# Mutating a nanobody against a DUF1654 protein

The surface this nanobody covers is a helix, where acidic and hydrophobic side chains lie close together, and a neighbouring strand and loop. It belongs to a DUF1654 domain-containing protein from *Pseudomonas yamanorum*. All structures and outcomes here are computed, so they are predictions of binding rather than measurements.

Target: MPRIMLNKTEPAFELMARRVQRLMEKAEEQKENSITISRLKHENPKDWFDLLDELMEADSITLNVLEGGGVRLSWSAPDIV

Starting nanobody: QVKLQQSGGGLVQPGGSLRLSCAASESLFDIYYEGWYRQAPGNQRELVATILPRQGPLYADSVKGRFTISRDNAKNTVYLQMNNLEPGDTAVYYCNLDLSNYNGTTYEYWGQGTQVTVSS

Co-folded model of the target and the binder:
Amino acid sequence: MPRIMLNKTEPAFELMARRVQRLMEKAEEQKENSITISRLKHENPKDWFDLLDELMEADSITLNVLEGGGVRLSWSAPDIV
Amino acid sequence: QVKLQQSGGGLVQPGGSLRLSCAASESLFDIYYEGWYRQAPGNQRELVATILPRQGPLYADSVKGRFTISRDNAKNTVYLQMNNLEPGDTAVYYCNLDLSNYNGTTYEYWGQGTQVTVSS
């Protein structure tokens, strides 16, 4: 499971990034490697797309923009070998 | 007051093409973020395309390979080129821009909406 790398110091961005990271951690606990996420009403659209930009920097992450407005975030399982 | 002016929609047959434009009225502001959204009757507004600052264009799966987003900073205008249009693309299309002022503060603006209708 990739970790979100925070290059920004803004508190609102950090809270949003931690929310998404926690969802990824919960999926890993369920032995899943994908989640569907959406921007919450109080989250700034600029920060949201900056987060997506940061997530896509990792080669192991795939984003799919879904019909209806959600984003499916998928990541590689850890190497077994 | 900054206004976004959209143009370029209309009625087109399946397989046709349209180019949408979205121009900001104030040239002293820079486009920080841009996106195109669409809304069909009875549906929620959904993201169609955006340009991420580092990763570049990001498209909804349903339009990948058919739509292209671009920006002309000199004109403060954003474009959406739509090729191989399908009836499922019928919707009102909205541009959404974050514009930066001289203080580095950004403000969100929405265009008025442009109808695109794809029918035979």

Numbering is sequential along each chain, with no antibody scheme. At the start, the nanobody's CDR1 and CDR2 loops face the helix, while framework D61 hydrogen-bonds to the target's N64 and V65 on the strand. Mutations are always in the nanobody, and each mutant is built on and compared with the running best.

## R54G/Q55G

In CDR2, R54 forms salt bridges with the target's D53, E54 and E57, and Q55 rests against target D53 and M56. With glycine at both, the mutant comes out behind in the prediction and has no reliable placement. Losing a positive charge beside three acids probably hurts, as may a floppier loop.

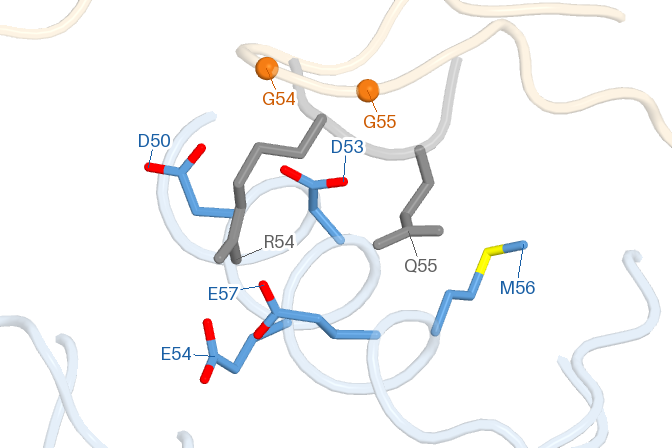
R54G/Q55G overlaid on the earlier pose, with old side chains gray, new ones orange and target D50, D53, E54, M56 and E57 blue. The close-ups each come from a single predicted structure, whose polar contacts are dashed; the discussion ignores those that don't recur across predictions.

## Y32N/P57L

Y32 in CDR1 lies against the target's K46, while P57 in CDR2 makes no lasting contact. This pair comes out far ahead in the prediction and becomes the running best.

N32 still meets K46, and L57 grazes target M56. Nanobody Y33 gains target P45, and nanobody L52 gains M56, although R54 loses its salt bridge to E57 and Q55 lets go of D53. The loops may settle better onto the helix's nonpolar parts, but neither mutation can take the credit alone.

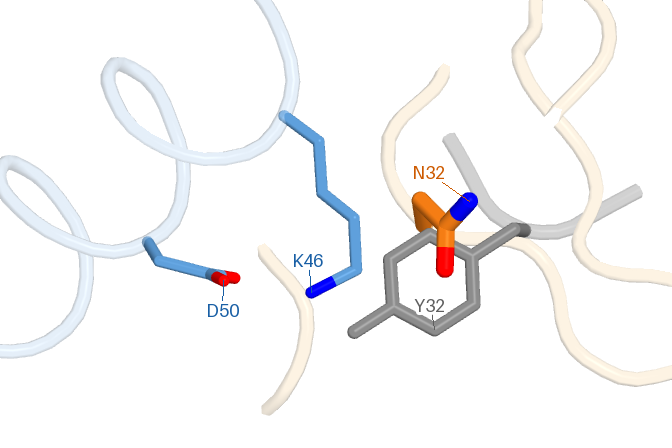
Y32N beside target K46 and D50.

## L28N/P53A

L28 in CDR1 has no regular partner, whereas P53 in CDR2 presses against the target's D53. The prediction puts the mutant far behind, with its docking uncertain. Proline's rigid ring may help hold CDR2 in shape, though L28N could contribute too.

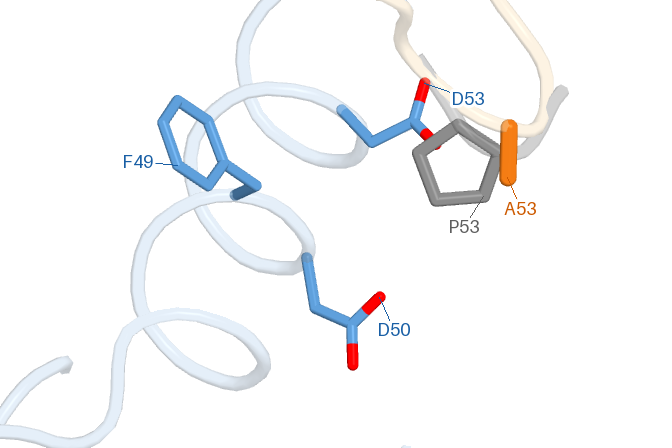
P53A near target F49, D50 and D53.

## L58Y/Y59F

The nanobody's L58 nestles among target M56, L63 and V65, and its neighbour Y59 just brushes V65. These mutations land far behind, and the model cannot place the nanobody with confidence. Tyrosine may fit poorly in a hydrophobic patch that accommodates leucine.

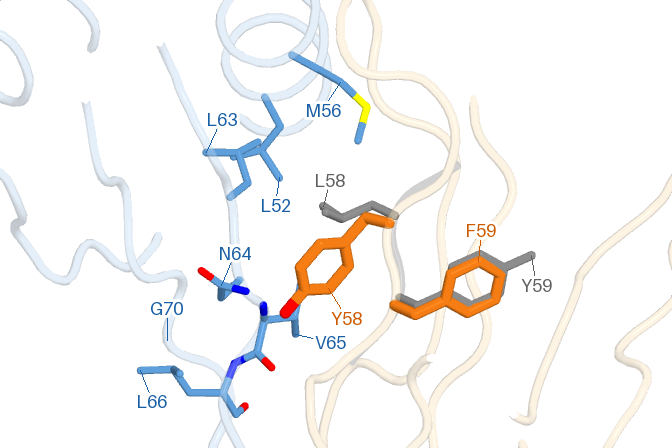
L58Y/Y59F overlaid on the earlier pose, with target residues including M56, L63 and V65.

## L57F/Y59F

Both CDR2 positions are marginal, with L57 skimming target M56 and Y59 skimming V65. The mutant falls far behind in the prediction.

F57 finds no stable contact, F59 still skims V65, and nanobody L52 loses the target's L52. R54 regains its salt bridge to target E57, so an extra charge pair does not guarantee a better result. These modest shifts do not explain so large a drop.

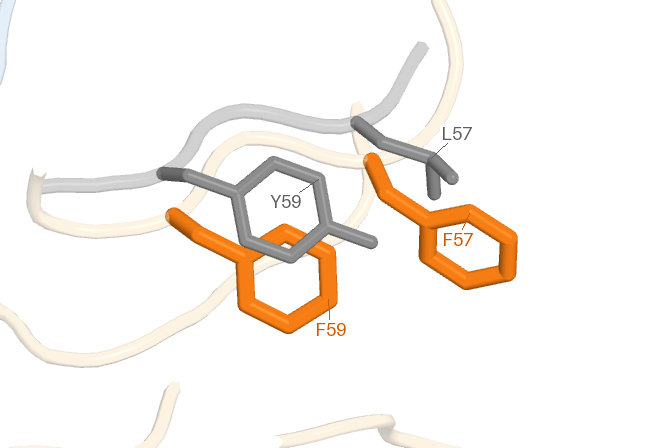
Y59F and L57F, with no target residue close enough to draw.

## P53E/T106Q

P53 sits against the target's D53, and T106 in CDR3 against its K46. This mutant comes out far behind, without a dependable pose. Glutamate brings negative charge to an acidic helix and, like alanine earlier, gives up the proline ring. Either could matter, as could T106Q.

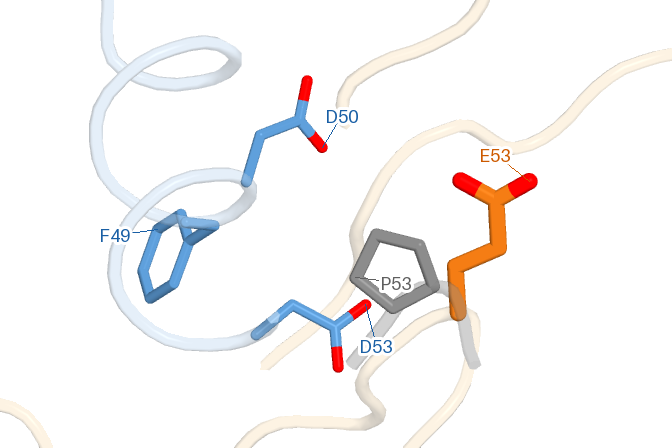
P53E near target F49, D50 and D53.

## R54G/Y102S

R54 now pairs with target D53 and E54 and leans on E57, while Y102 in CDR3 has no persistent contact. The prediction leaves this pair far behind.

G54 keeps the backbone hydrogen bond to D53, but the salt bridges vanish, and framework E46 loses its hydrogen bond to target G68. The missing arginine is the likeliest cause, since the backbone bond survives and Y102 had no steady contact to lose.

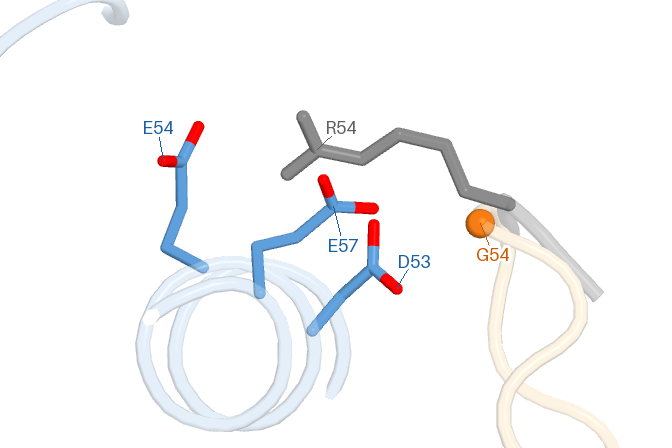
R54G facing target D53, E54 and E57.

## L52M/L58I

The nanobody's L52 contacts target F49, L52, D53 and M56, and its L58 covers M56, L63 and V65. Conservative as the swaps look, the mutant ends up far behind and its position is unresolved. Both side chains remain hydrophobic, which suggests that shape matters in at least one spot.

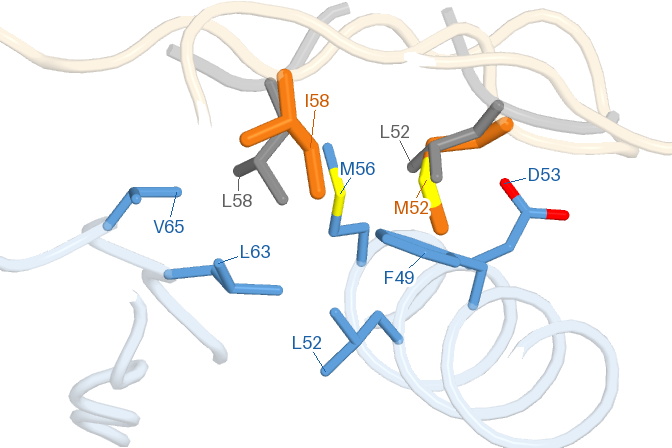
L52M/L58I among target F49, L52, D53, M56, L63 and V65.

## Y33F/L52Y

Y33 in CDR1 spans the target's P45, K46 and F49, and nanobody L52 shares F49 from the middle of the helix. In the prediction the mutant trails far behind, with no trustworthy docking. Tyrosine may crowd leucine's space, or the hydroxyl lost from position 33 may matter.

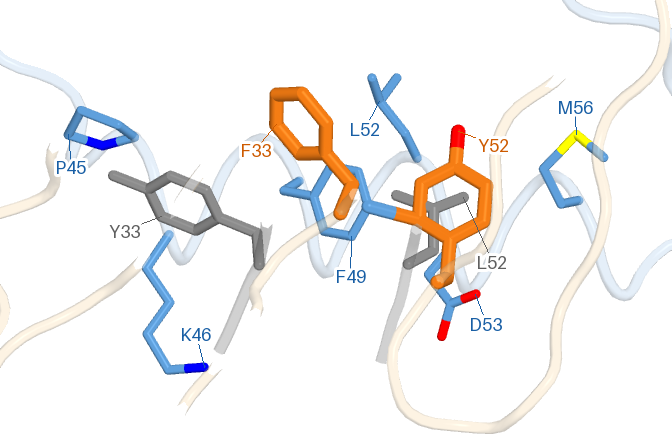
Y33F/L52Y with target P45, K46, F49, L52, D53 and M56.

## Y33H/L58D

Y33 covers the target helix around F49, and L58 fills the patch between target M56 and the strand. This combination is also far behind, and no convincing pose emerges. Burying aspartate's charge among nonpolar groups would be costly, and histidine offers less hydrophobic surface than tyrosine.

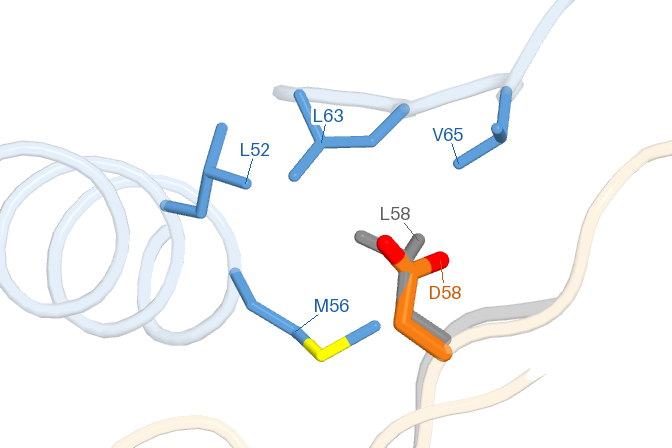
L58D overlaid on the earlier pose, near target L52, M56, L63 and V65.

## T50S/L57M

T50 in CDR2 rests on the target's F49, and L57 is at the fringe of target M56. The mutant comes out far behind in the prediction.

S50 only grazes F49, M57 remains at the fringe, and framework E46 loses its bond to target G68. Threonine's methyl group, which serine lacks, plausibly helps cover the aromatic ring, though L57M may share the blame.

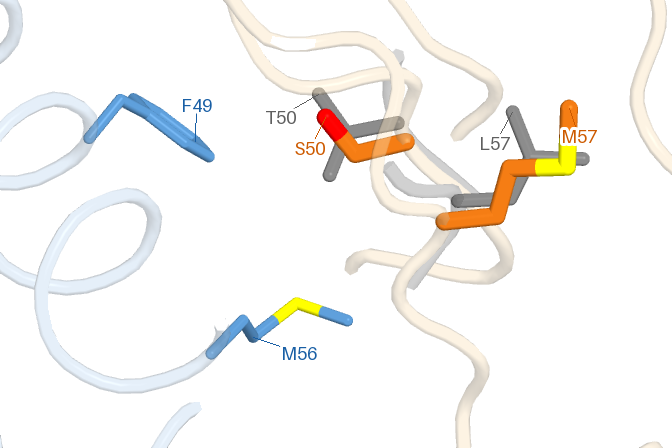
T50S/L57M beside target F49 and M56.

## N32K/G56S

N32 touches the target's K46, and G56 in CDR2 has a glancing contact with target M56. The prediction places this mutant far behind and leaves its binding mode unclear. A lysine next to K46 could be repelled, and serine's own effect cannot be separated out.

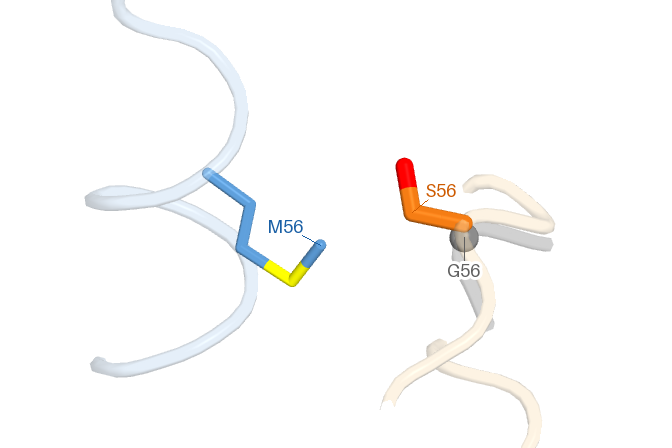
G56S next to target M56.

## L57W/E108D

L57 makes only light contact with target M56, as does CDR3's E108 with target P45. The result is far behind the running best, with no settled pose. Such slight contacts offer little explanation, although tryptophan's bulk might disturb CDR2.

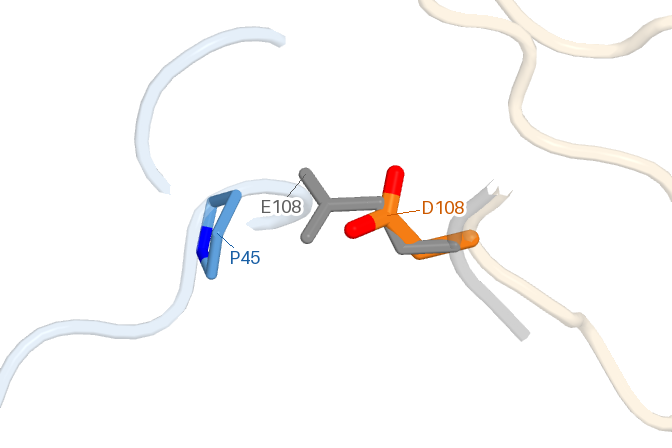
E108D overlaid on the earlier pose, near target P45.

## Y33H/T50Y

Nanobody Y33 and T50 both lie against the target's F49. Changing them together sends the mutant far behind in the prediction, and its placement is doubtful. With serine also in a losing mutant, position 50 may suit something of threonine's size, but Y33H clouds that reading.

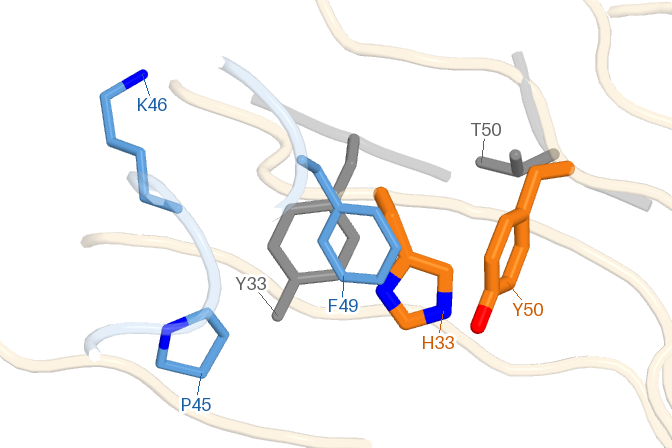
Y33H/T50Y around target P45, K46 and F49.

## L57H/T106V

L57 brushes the target's M56, and T106 leans against its K46. Far behind is where this mutant comes out, again without a credible pose. Valine has threonine's shape but no hydroxyl, and histidine makes position 57 more polar. The contacts do not show which matters.

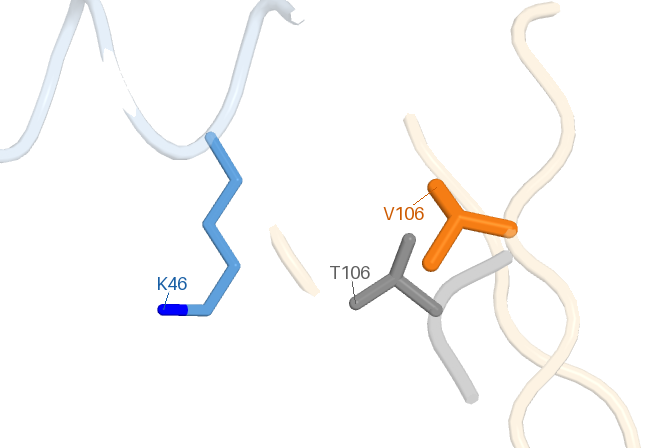
T106V beside target K46.

## R54F/Y59R

R54 bridges to target D53 and E54, while Y59 lies at the edge of target V65. The prediction has this mutant far behind and cannot fix its position. Like glycine, phenylalanine cannot pair with the acids, and an arginine at 59 apparently does not compensate.

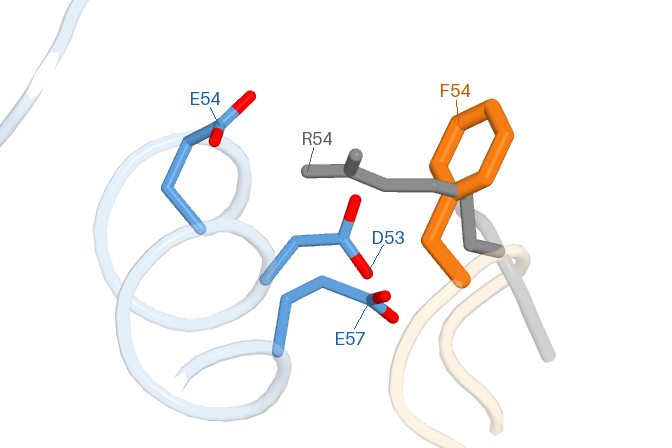
R54F overlaid on the earlier pose, facing target D53, E54 and E57.

## G56N/T106N

G56 offers no side chain to the target's nearby M56, and T106 contacts the target's K46. This mutant comes out ahead in the prediction and becomes the running best.

N56 hydrogen-bonds to target D53, including its backbone, and to E57, while lying against M56. N106 only skims K46. Elsewhere, nanobody E46, L47 and L52 lose contacts with target G68, V65 and L52, respectively. The new bonds probably drive the gain, as asparagine's amide can reach acids that the shorter serine might not, but G56N is not tested alone.

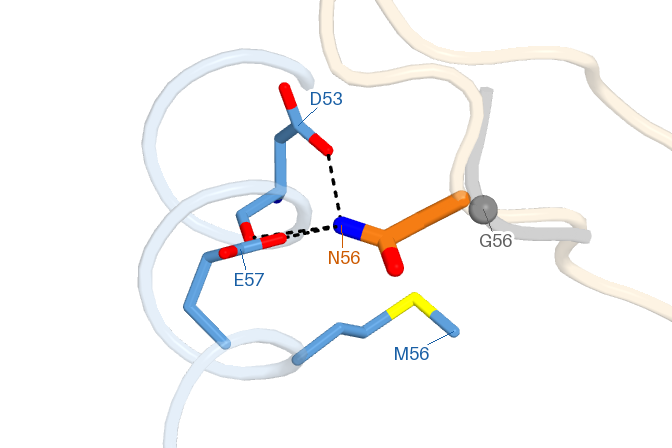
G56N with target D53, M56 and E57.

## What the target wants

The best design overall carries Y32N/G56N/P57L/T106N. It comes out far ahead of the start in the prediction, with a confidently modelled interface.

Final nanobody: QVKLQQSGGGLVQPGGSLRLSCAASESLFDINYEGWYRQAPGNQRELVATILPRQNLLYADSVKGRFTISRDNAKNTVYLQMNNLEPGDTAVYYCNLDLSNYNGTNYEYWGQGTQVTVSS

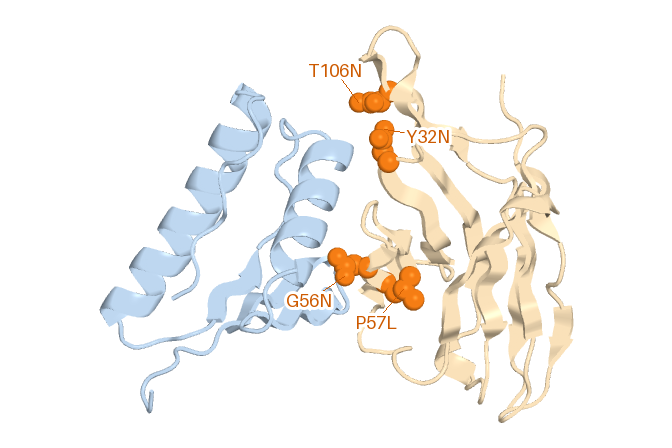
The final complex, with the target pale blue, the nanobody pale orange and the changed side chains as orange spheres.

The predictions favor an interface led by CDR2. Opposite the target's acidic D53, E54 and E57, they favor a positive arginine at 54 and a hydrogen-bonding asparagine at 56, with proline kept at 53. Around target F49, they favor aromatic Y33, small T50 and hydrophobic L52, with neutral N32 beside target K46. Nanobody L58 fits the nonpolar patch of target M56, L63 and V65, and D61 holds the strand through hydrogen bonds. Leucine stays at 57 despite its slight contact, since every mutant replacing it falls far behind.

The predictions argue against removing the arginine, adding negative charge at 53 or 58, putting lysine at 32, or reshaping the side chains at 33, 50, 52 and 58, even conservatively. Because every mutant changes two residues, each of these preferences remains an inference.